The starting design is an 82-residue minibinder that lays its second helix across the strands of a DUF5655 domain-containing protein from Bacillaceae, while its C-terminal tail pairs with one of those strands. All structures and changes in binding described here are computed, not measured.

Target sequence: MEELAESIIATIQANEKDWLRAWDVQGYIPMDHGVLLYVTRKDGQKVVVSIQTKDHSVYQLELLRNNDKFDRIVLGGTYDVKKDQLGEQIDQLLTVYH

Starting binder: SLTKEEILEIETRFFNEAVDKTRAELEKPKFDSDAAYMYFVSALEDAGQIAEVEGSEELYYELRSFALNILKKYGLRVYFLN

Computed backbone of the complex, before any changes:
């Protein structure tokens, strides 16, 4: 659980862009098949990035929040993401969906 | 046109509701950890609003710690970077 989450985070940090700082990641939650990132967006909104993989090579990304009724809202998603594109695709989700 | 006190009352109610939903989920015989984590994140959002209105960063961390302790009782962990 923690090993997978830390591996995903290390993959995101494997380039010069310092994505975690750019997104203002507050923390992370290890999951059986991935990790949730707790993120503060540039406008101050707090959202969750869900990063899931079954094979450690192809990833499913979702941007999530709860509404005032505590219903889980999927703001956007990108599927079939390759390992070397995680940072760019997460950044795109955080930029495009509000 | 809401006063500071009215905003705090609303945000405190939301925080308490999010915490209550987190606890209620974790008290189920077969709880959904994804749902509990999402309720917890909602509580963190509310804690941030309360702390902003009060002008107290320390208050945010106190409210966060309160909510986090609920997760810890059930073996759920959150790793904070700040």
């Amino acid at each position: 659980m923690e090993e997978l989450a830390e591996s995903i985070i290390a993959t995101i940090q494997a380039n010069e862009k310092d994505w975690l700082r750019a997104w203002d990641v507050q923390g992370y939650i290890p999951m059986d098949h991935g990790v949730l990132l707790y993120v503060t967006r540039k406008d101050g909104q707090k959202v969750v990035v869900s990063i899931q993989t079954k094979d450690h090579s192809v990833y499913q990304l979702e941007l999530l929040r709860n509404n005032d009724k505590f219903d889980r809202i999927v703001l956007g998603g990108t599927y079939d993401v390759k390992k070397d594109q995680l940072g760019e695709q997460i950044d795109q989700l955080l930029t495009v969906y509000h | 046109s809401l006063t500071k006190e009215e905003i705090l009352e609303i945000e405190t109610r939301f925080f308490n509701e999010a915490v209550d939903k987190t606890r209620a989920e974790l008290e189920k015989p077969k709880f959904d950890s994804d749902a509990a984590y999402m309720y917890f994140v909602s509580a963190l959002e509310d804690a941030g609003q309360i702390a902003e209105v009060e002008g107290s960063e320390e208050l945010y961390y106190e409210l966060r710690s309160f909510a986090l302790n609920i997760l810890k009782k059930y073996g759920l962990r959150v790793y904070f970077l700040n």

Binder Glu17, Ala18 and Lys21 on helix 1 join Tyr39 and Ser42 on helix 2 around target Phe70. Binder Met38 lies against target Val48, Leu64, Arg65, Asn66 and Arg72, and binder Val41 and Leu44 cover target Tyr38. In the tail, Tyr79 and Leu81 make backbone hydrogen bonds to target Tyr28 and Gln26. Every substitution is in the binder, and each variant is compared with its parent, the best design up to that point.

## Variant 1: Y79F

Introduced into this binder, Y79F is predicted to be neutral for binding. Losing the hydroxyl removes a hydrogen bond to target Glu2, but the ring still rests on target Glu2, Tyr28 and Pro30, and the backbone pairing holds. The hydroxyl appears dispensable. The parent stays.

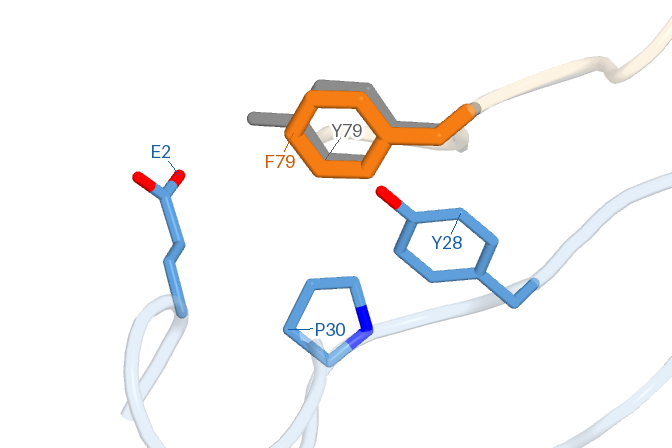
Y79F beside target Glu2, Tyr28 and Pro30, with the old side chain gray, the new one orange and target residues blue. Only one of the repeated predictions is pictured each time, with dashes for its possible hydrogen bonds; some don't hold up in repeat predictions, and the text doesn't count them.

## Variant 2: E17W+Y79K

Summary for E17W+Y79K: a large predicted setback. No reliable bound arrangement emerges, so there are no new contacts to read. Tryptophan may crowd target Phe70, and lysine may poorly replace a ring lying on target Tyr28 and Pro30. Neither is kept.

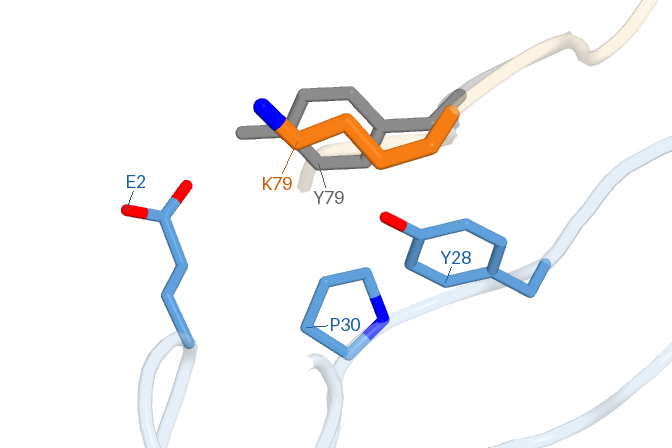
Y79K with target Glu2, Tyr28 and Pro30.

## Variant 3: Y39W+L44Q

The model says Y39W+L44Q greatly weakens the interface, and it cannot place the binder with confidence. In the parent, Tyr39 touches target Phe70 and Leu44 touches target Tyr38. A bulkier ring at the first site or a polar amide at the second could spoil that packing.

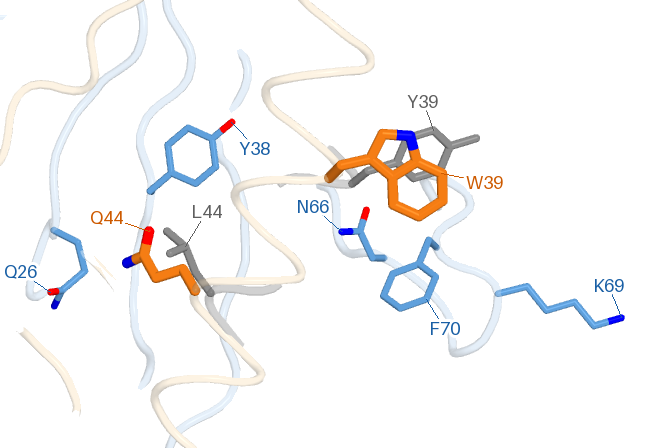
Y39W+L44Q near target Tyr38, Asn66 and Phe70.

## Variant 4: L81Y

The predicted affinity of L81Y comes out ahead of the parent's. Leucine contacts target Val25 and Gln26, whereas tyrosine lies over Val25, Gly27 and Tyr28, keeping the backbone bond to Gln26. Glycine leaves the strand's surface open, which probably suits a flat ring. Binder Asp34 also gains a backbone hydrogen bond to target Arg72. L81Y is carried forward.

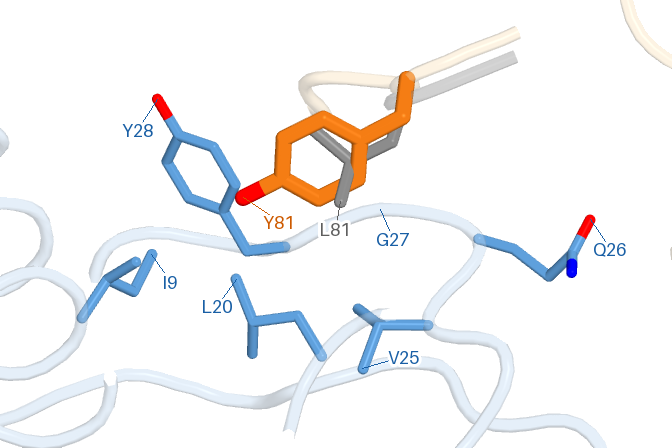
L81Y along target Val25, Gln26, Gly27 and Tyr28.

## Variant 5: Y39V+S42Y

In the new parent, Y39V+S42Y is a major setback for predicted binding. Both positions still touch target Phe70, and Tyr42 hydrogen bonds to the backbone of target Asn66. However, binder Glu17 and Ala18 lose Phe70, suggesting that rearranging the bulk around this ring displaces helix 1.

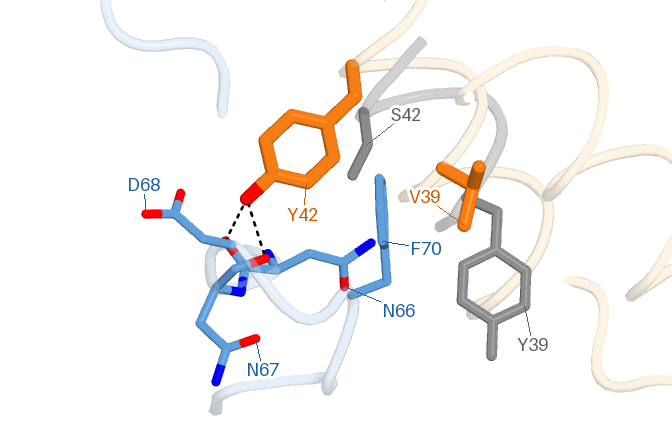
Y39V+S42Y around target Asn66 and Phe70.

## Variant 6: M38I+V78M

For M38I+V78M, the computed verdict is a setback. Ile38 keeps target Asn66 and Arg72 but gives up Val48, Leu64 and Arg65, plausibly because it lacks methionine's reach. Met78 adds target Gly27 and Tyr38 to valine's contact with Ile29, while binder Arg77 loses its salt bridge to target Glu2. Either substitution could be responsible.

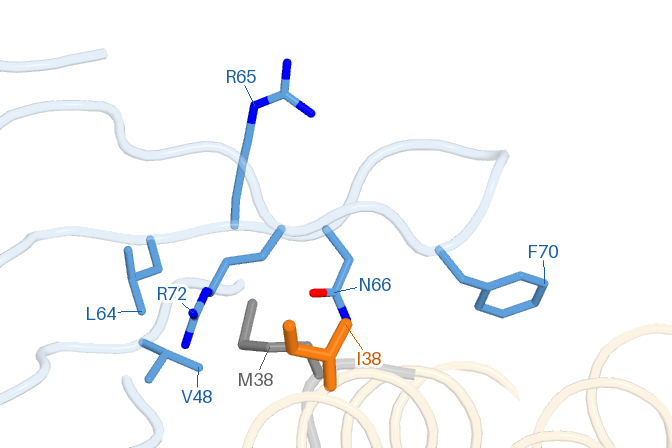
M38I among target Val48, Leu64, Arg65, Asn66 and Arg72.

## Variant 7: A35S+Y81F

According to the model, A35S+Y81F weakens the interface. Ser35 hydrogen bonds to target Arg72, which alanine only grazes, while binder Asp34 loses its bond to that arginine. Phe81 retains all of tyrosine's contacts. These small shifts do not clearly explain the decline.

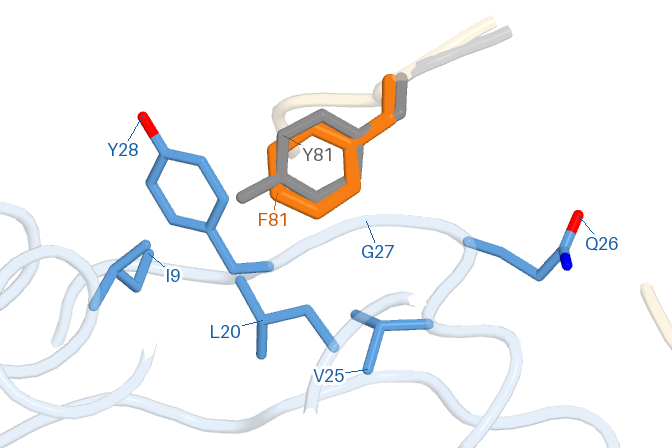
Y81F over target Val25, Gln26, Gly27 and Tyr28.

## Variant 8: Y39H+Y79H

Set against the parent, Y39H+Y79H comes out behind in predicted affinity. His39 stays on target Phe70 and adds a hydrogen bond to target Asn66. His79 still hydrogen bonds to target Glu2 but no longer packs against it. Smaller, more polar rings may cover these surfaces less well.

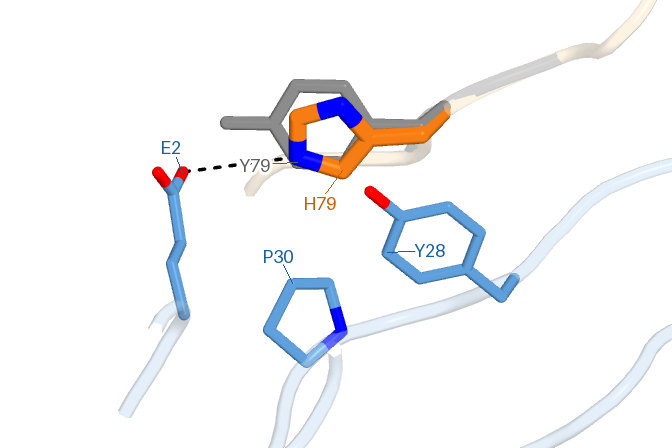
Y79H next to target Glu2, Tyr28 and Pro30.

## Variant 9: M38K+G48E

Introduced together, M38K+G48E is a large improvement for predicted binding. Binder Gly48 has no stable contact, but glutamate forms a salt bridge with target Lys46 and a hydrogen bond with target Tyr38, packing against both. Lys38 leaves target Val48, Leu64 and Arg65, keeps the backbone bond to Asn66, and reaches the backbone of target Phe70. The new charge pair is a plausible source of the gain, though neither substitution is tested alone. Both are carried forward.

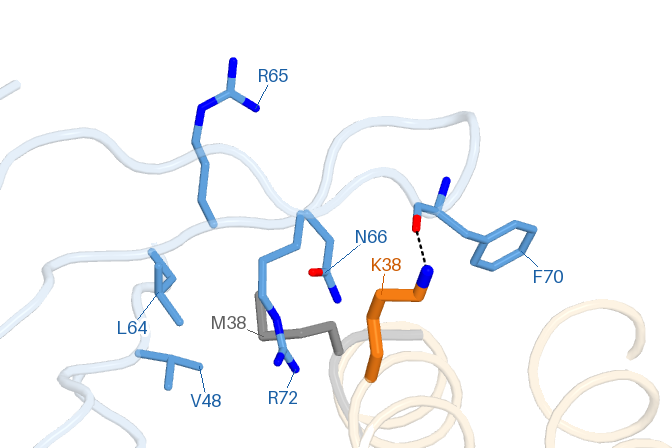
M38K amid target Val48, Leu64, Asn66, Phe70 and Arg72.

## Variant 10: K21I+N82I

Summary for K21I+N82I: a severe computed setback, with no dependable placement on the target. The parent's Lys21 rests on target Phe70, while Asn82 only brushes target Gln26. Branched isoleucine may fit Phe70 less well than lysine's flexible chain, but the two effects cannot be separated.

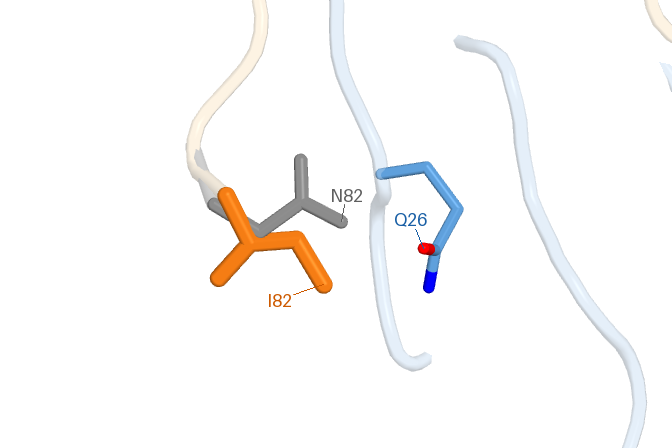
N82I beside target Gln26.

## Variant 11: D34F+L44Q

The model has D34F+L44Q sharply weakening the interface, leaving the binder's position uncertain. Asp34 makes only glancing contact with target Met31 and Arg72 in the parent. Both variants containing L44Q fare very badly, which hints that target Tyr38 needs a nonpolar neighbor there, although Phe34 could also contribute.

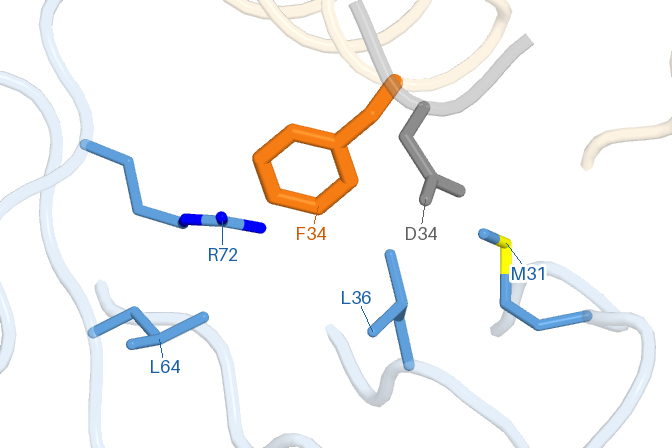
D34F facing target Met31, Leu36, Leu64 and Arg72.

## Variant 12: T3S+Y81P

The expected affinity of T3S+Y81P falls far behind the parent's, and no trustworthy complex results. Binder Thr3 has no lasting target contact, so proline is the likelier cause. It removes the aromatic ring, lacks the backbone NH used in strand pairing, and could disrupt the bond to target Gln26.

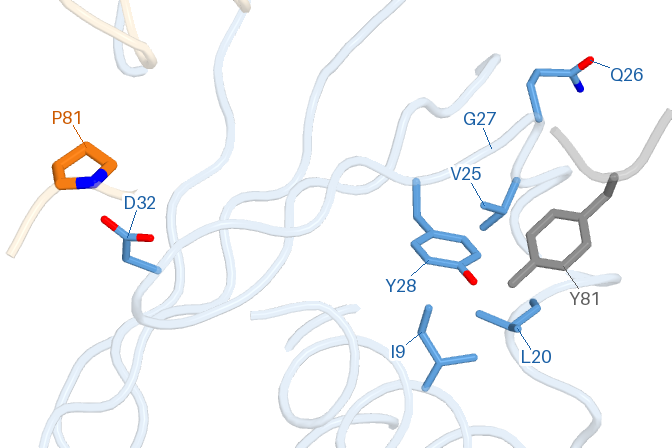
Y81P overlaid on the parent's pose, near target Val25, Gln26, Gly27 and Tyr28.

## Variant 13: K21F

On its own, K21F is a large setback for modelled binding. Phenylalanine touches target Phe70 just as lysine does, and binder Val41 loses target Val48. The rigid ring might shift how the helices sit, but the contacts hardly account for so large a drop.

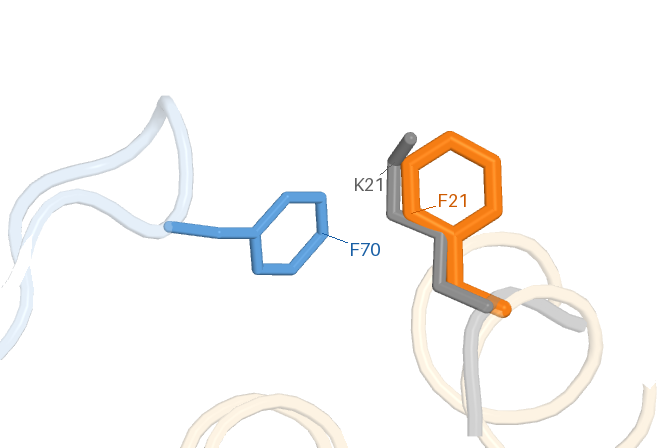
K21F against target Phe70.

## Variant 14: D34L+K38M

The prediction for D34L+K38M is an improvement. Where aspartate scarcely reaches the target, Leu34 settles against target Leu36 and Arg72. The restored Met38 gives up target Phe70 and recovers Val48, Leu64 and Arg65. One helical turn apart, these two nonpolar side chains probably suit this largely hydrophobic patch. Both enter the parent, whose Glu48 keeps its salt bridge.

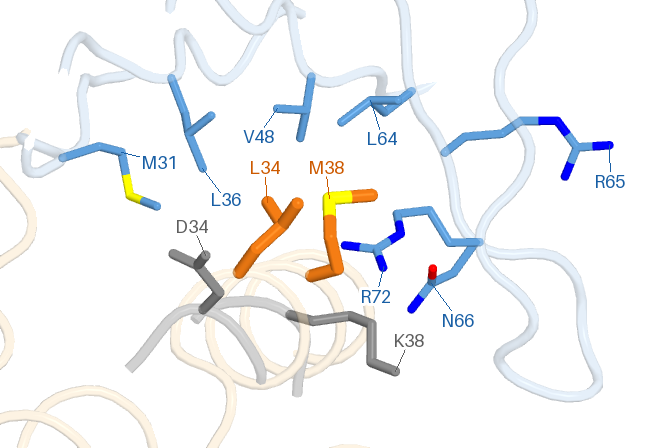
D34L+K38M with target Leu36, Val48, Leu64, Arg65 and Arg72.

## Variant 15: L34W+Y81V

The model says L34W+Y81V weakens the interface substantially. Trp34 adds target Met31, Ser50 and Leu64, but binder Met38 loses Leu64, as though the two compete for space. Val81 keeps its backbone bond while abandoning target Val25, Gly27 and Tyr28. Crowding and the missing tail ring may both matter.

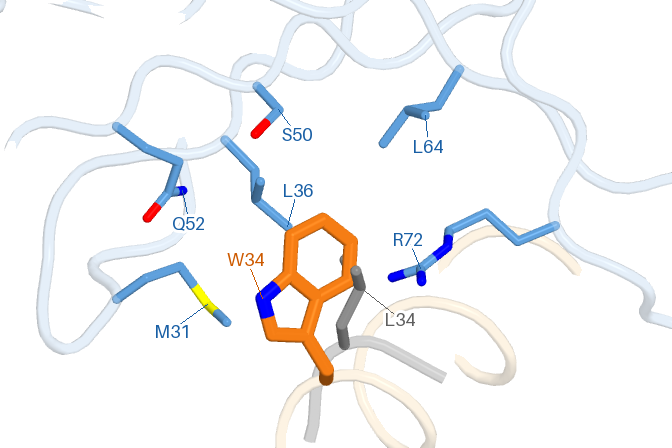
L34W among target Met31, Leu36, Ser50, Leu64 and Arg72.

## Variant 16: L34W+Y37K

In computed affinity, L34W+Y37K trails the parent. Trp34 again reaches target Leu64, and binder Met38 loses both that residue and target Arg65. Lys37 keeps target Ile29 and Met31, trading tyrosine's contact with Leu36 for a hydrogen bond to the Pro30 backbone. The repeated disturbance of Met38 suggests that tryptophan is too big, without isolating its effect.

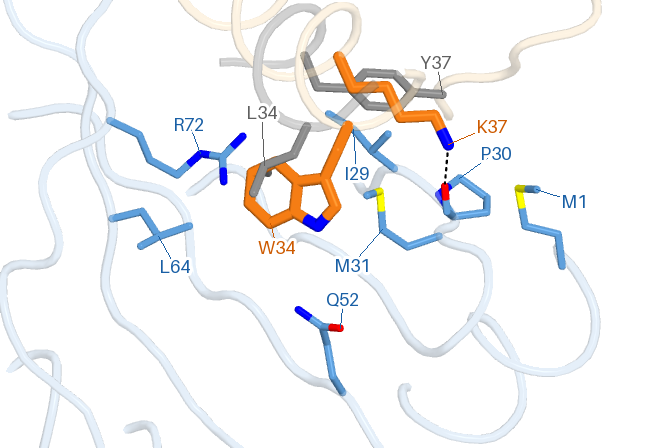
L34W+Y37K near target Ile29, Pro30, Met31, Leu64 and Arg72.

## Variant 17: S33K+D46I

Introduced into this binder, S33K+D46I improves predicted binding. Ser33 only skims target Met31, whereas lysine stretches along Ile29 and Met31 and hydrogen bonds to the backbone of target Pro30. Ile46 replaces an aspartate with no regular contact and joins the group around target Phe70. Both appear to widen the interface without costing existing contacts, and both are kept.

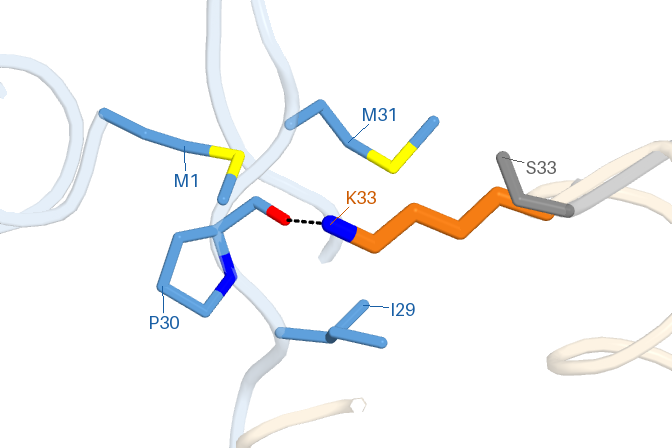
S33K alongside target Ile29, Pro30 and Met31.

## Variant 18: K33S+L34E

Summary for K33S+L34E: a predicted setback. Serine gives up lysine's packing and its bond to target Pro30. Glu34 forms a salt bridge with target Arg72 but loses leucine's packing on that residue and target Leu36. The charge pair apparently cannot repay the combined losses.

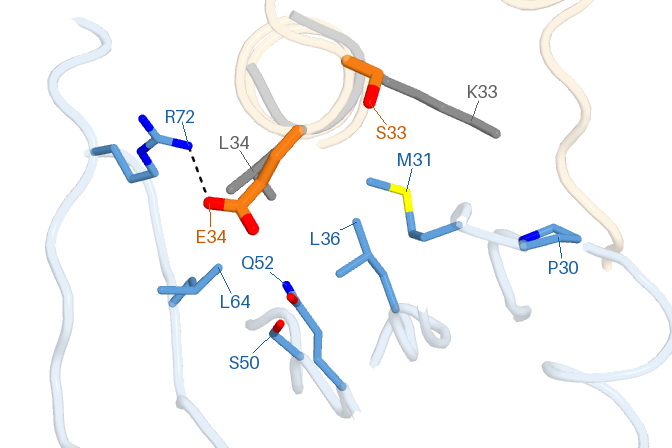
K33S+L34E with target Pro30, Met31, Leu36 and Arg72.

## Variant 19: S1M+Y81F

The model says S1M+Y81F leaves the interface about as strong as before. Binder position 1 has no steady contact either way, and Phe81 reproduces tyrosine's contacts with target Val25 through Tyr28. The ring seems to matter more than its hydroxyl, which points tentatively to A35S as the problem in variant 7. The parent stays.

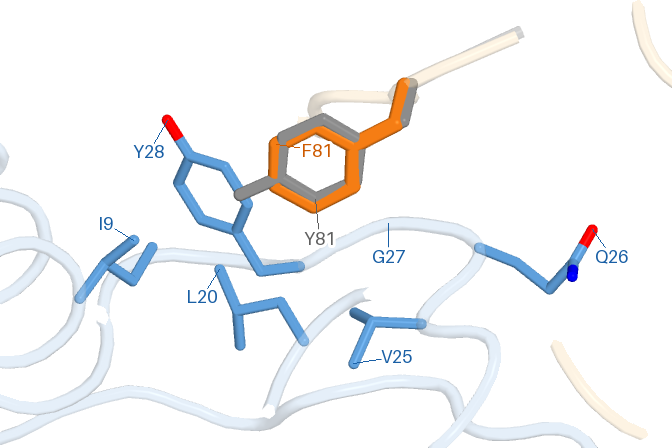
Y81F against target Val25, Gln26, Gly27 and Tyr28.

## What this target wants

The best design is variant 17, which differs from the start by S33K+D34L+D46I+G48E+L81Y. It is predicted to bind far better, and its interface is modelled with confidence.

Final binder: SLTKEEILEIETRFFNEAVDKTRAELEKPKFDKLAAYMYFVSALEIAEQIAEVEGSEELYYELRSFALNILKKYGLRVYFYN

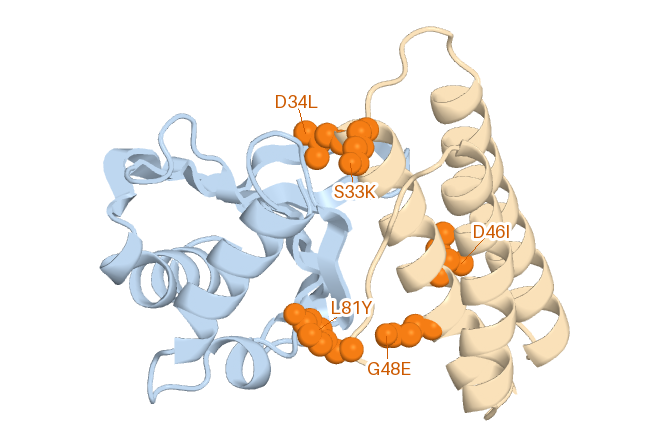
The final complex, with the target pale blue, the binder pale orange and side chains that differ from the start as orange spheres.

The predictions favor a tail that pairs its backbone with target Gln26 and Tyr28 and carries tyrosine or phenylalanine at binder positions 79 and 81. On helix 2, they favor Leu34, Tyr37, Met38 and Val41 over the nonpolar patch formed by target Ile29, Leu36, Val48 and Leu64, plus Leu44 against target Tyr38. Target Phe70 is best enclosed by binder Glu17, Ala18, Lys21, Tyr39, Ile46 and a small Ser42 that hydrogen bonds to target Asn66. At the margins, long charged side chains fit well, with binder Lys33 reaching the target Pro30 backbone and binder Glu48 pairing with target Lys46.

The predictions argue against phenylalanine at binder position 21. With less certainty, because these substitutions come in pairs, they also discourage proline or valine at 81, tryptophan at 34, a bulky residue at 42, and more polar replacements for Leu44 or the rings at 39 and 79. Added contacts tend to be favored when they leave the packing of neighboring residues in place.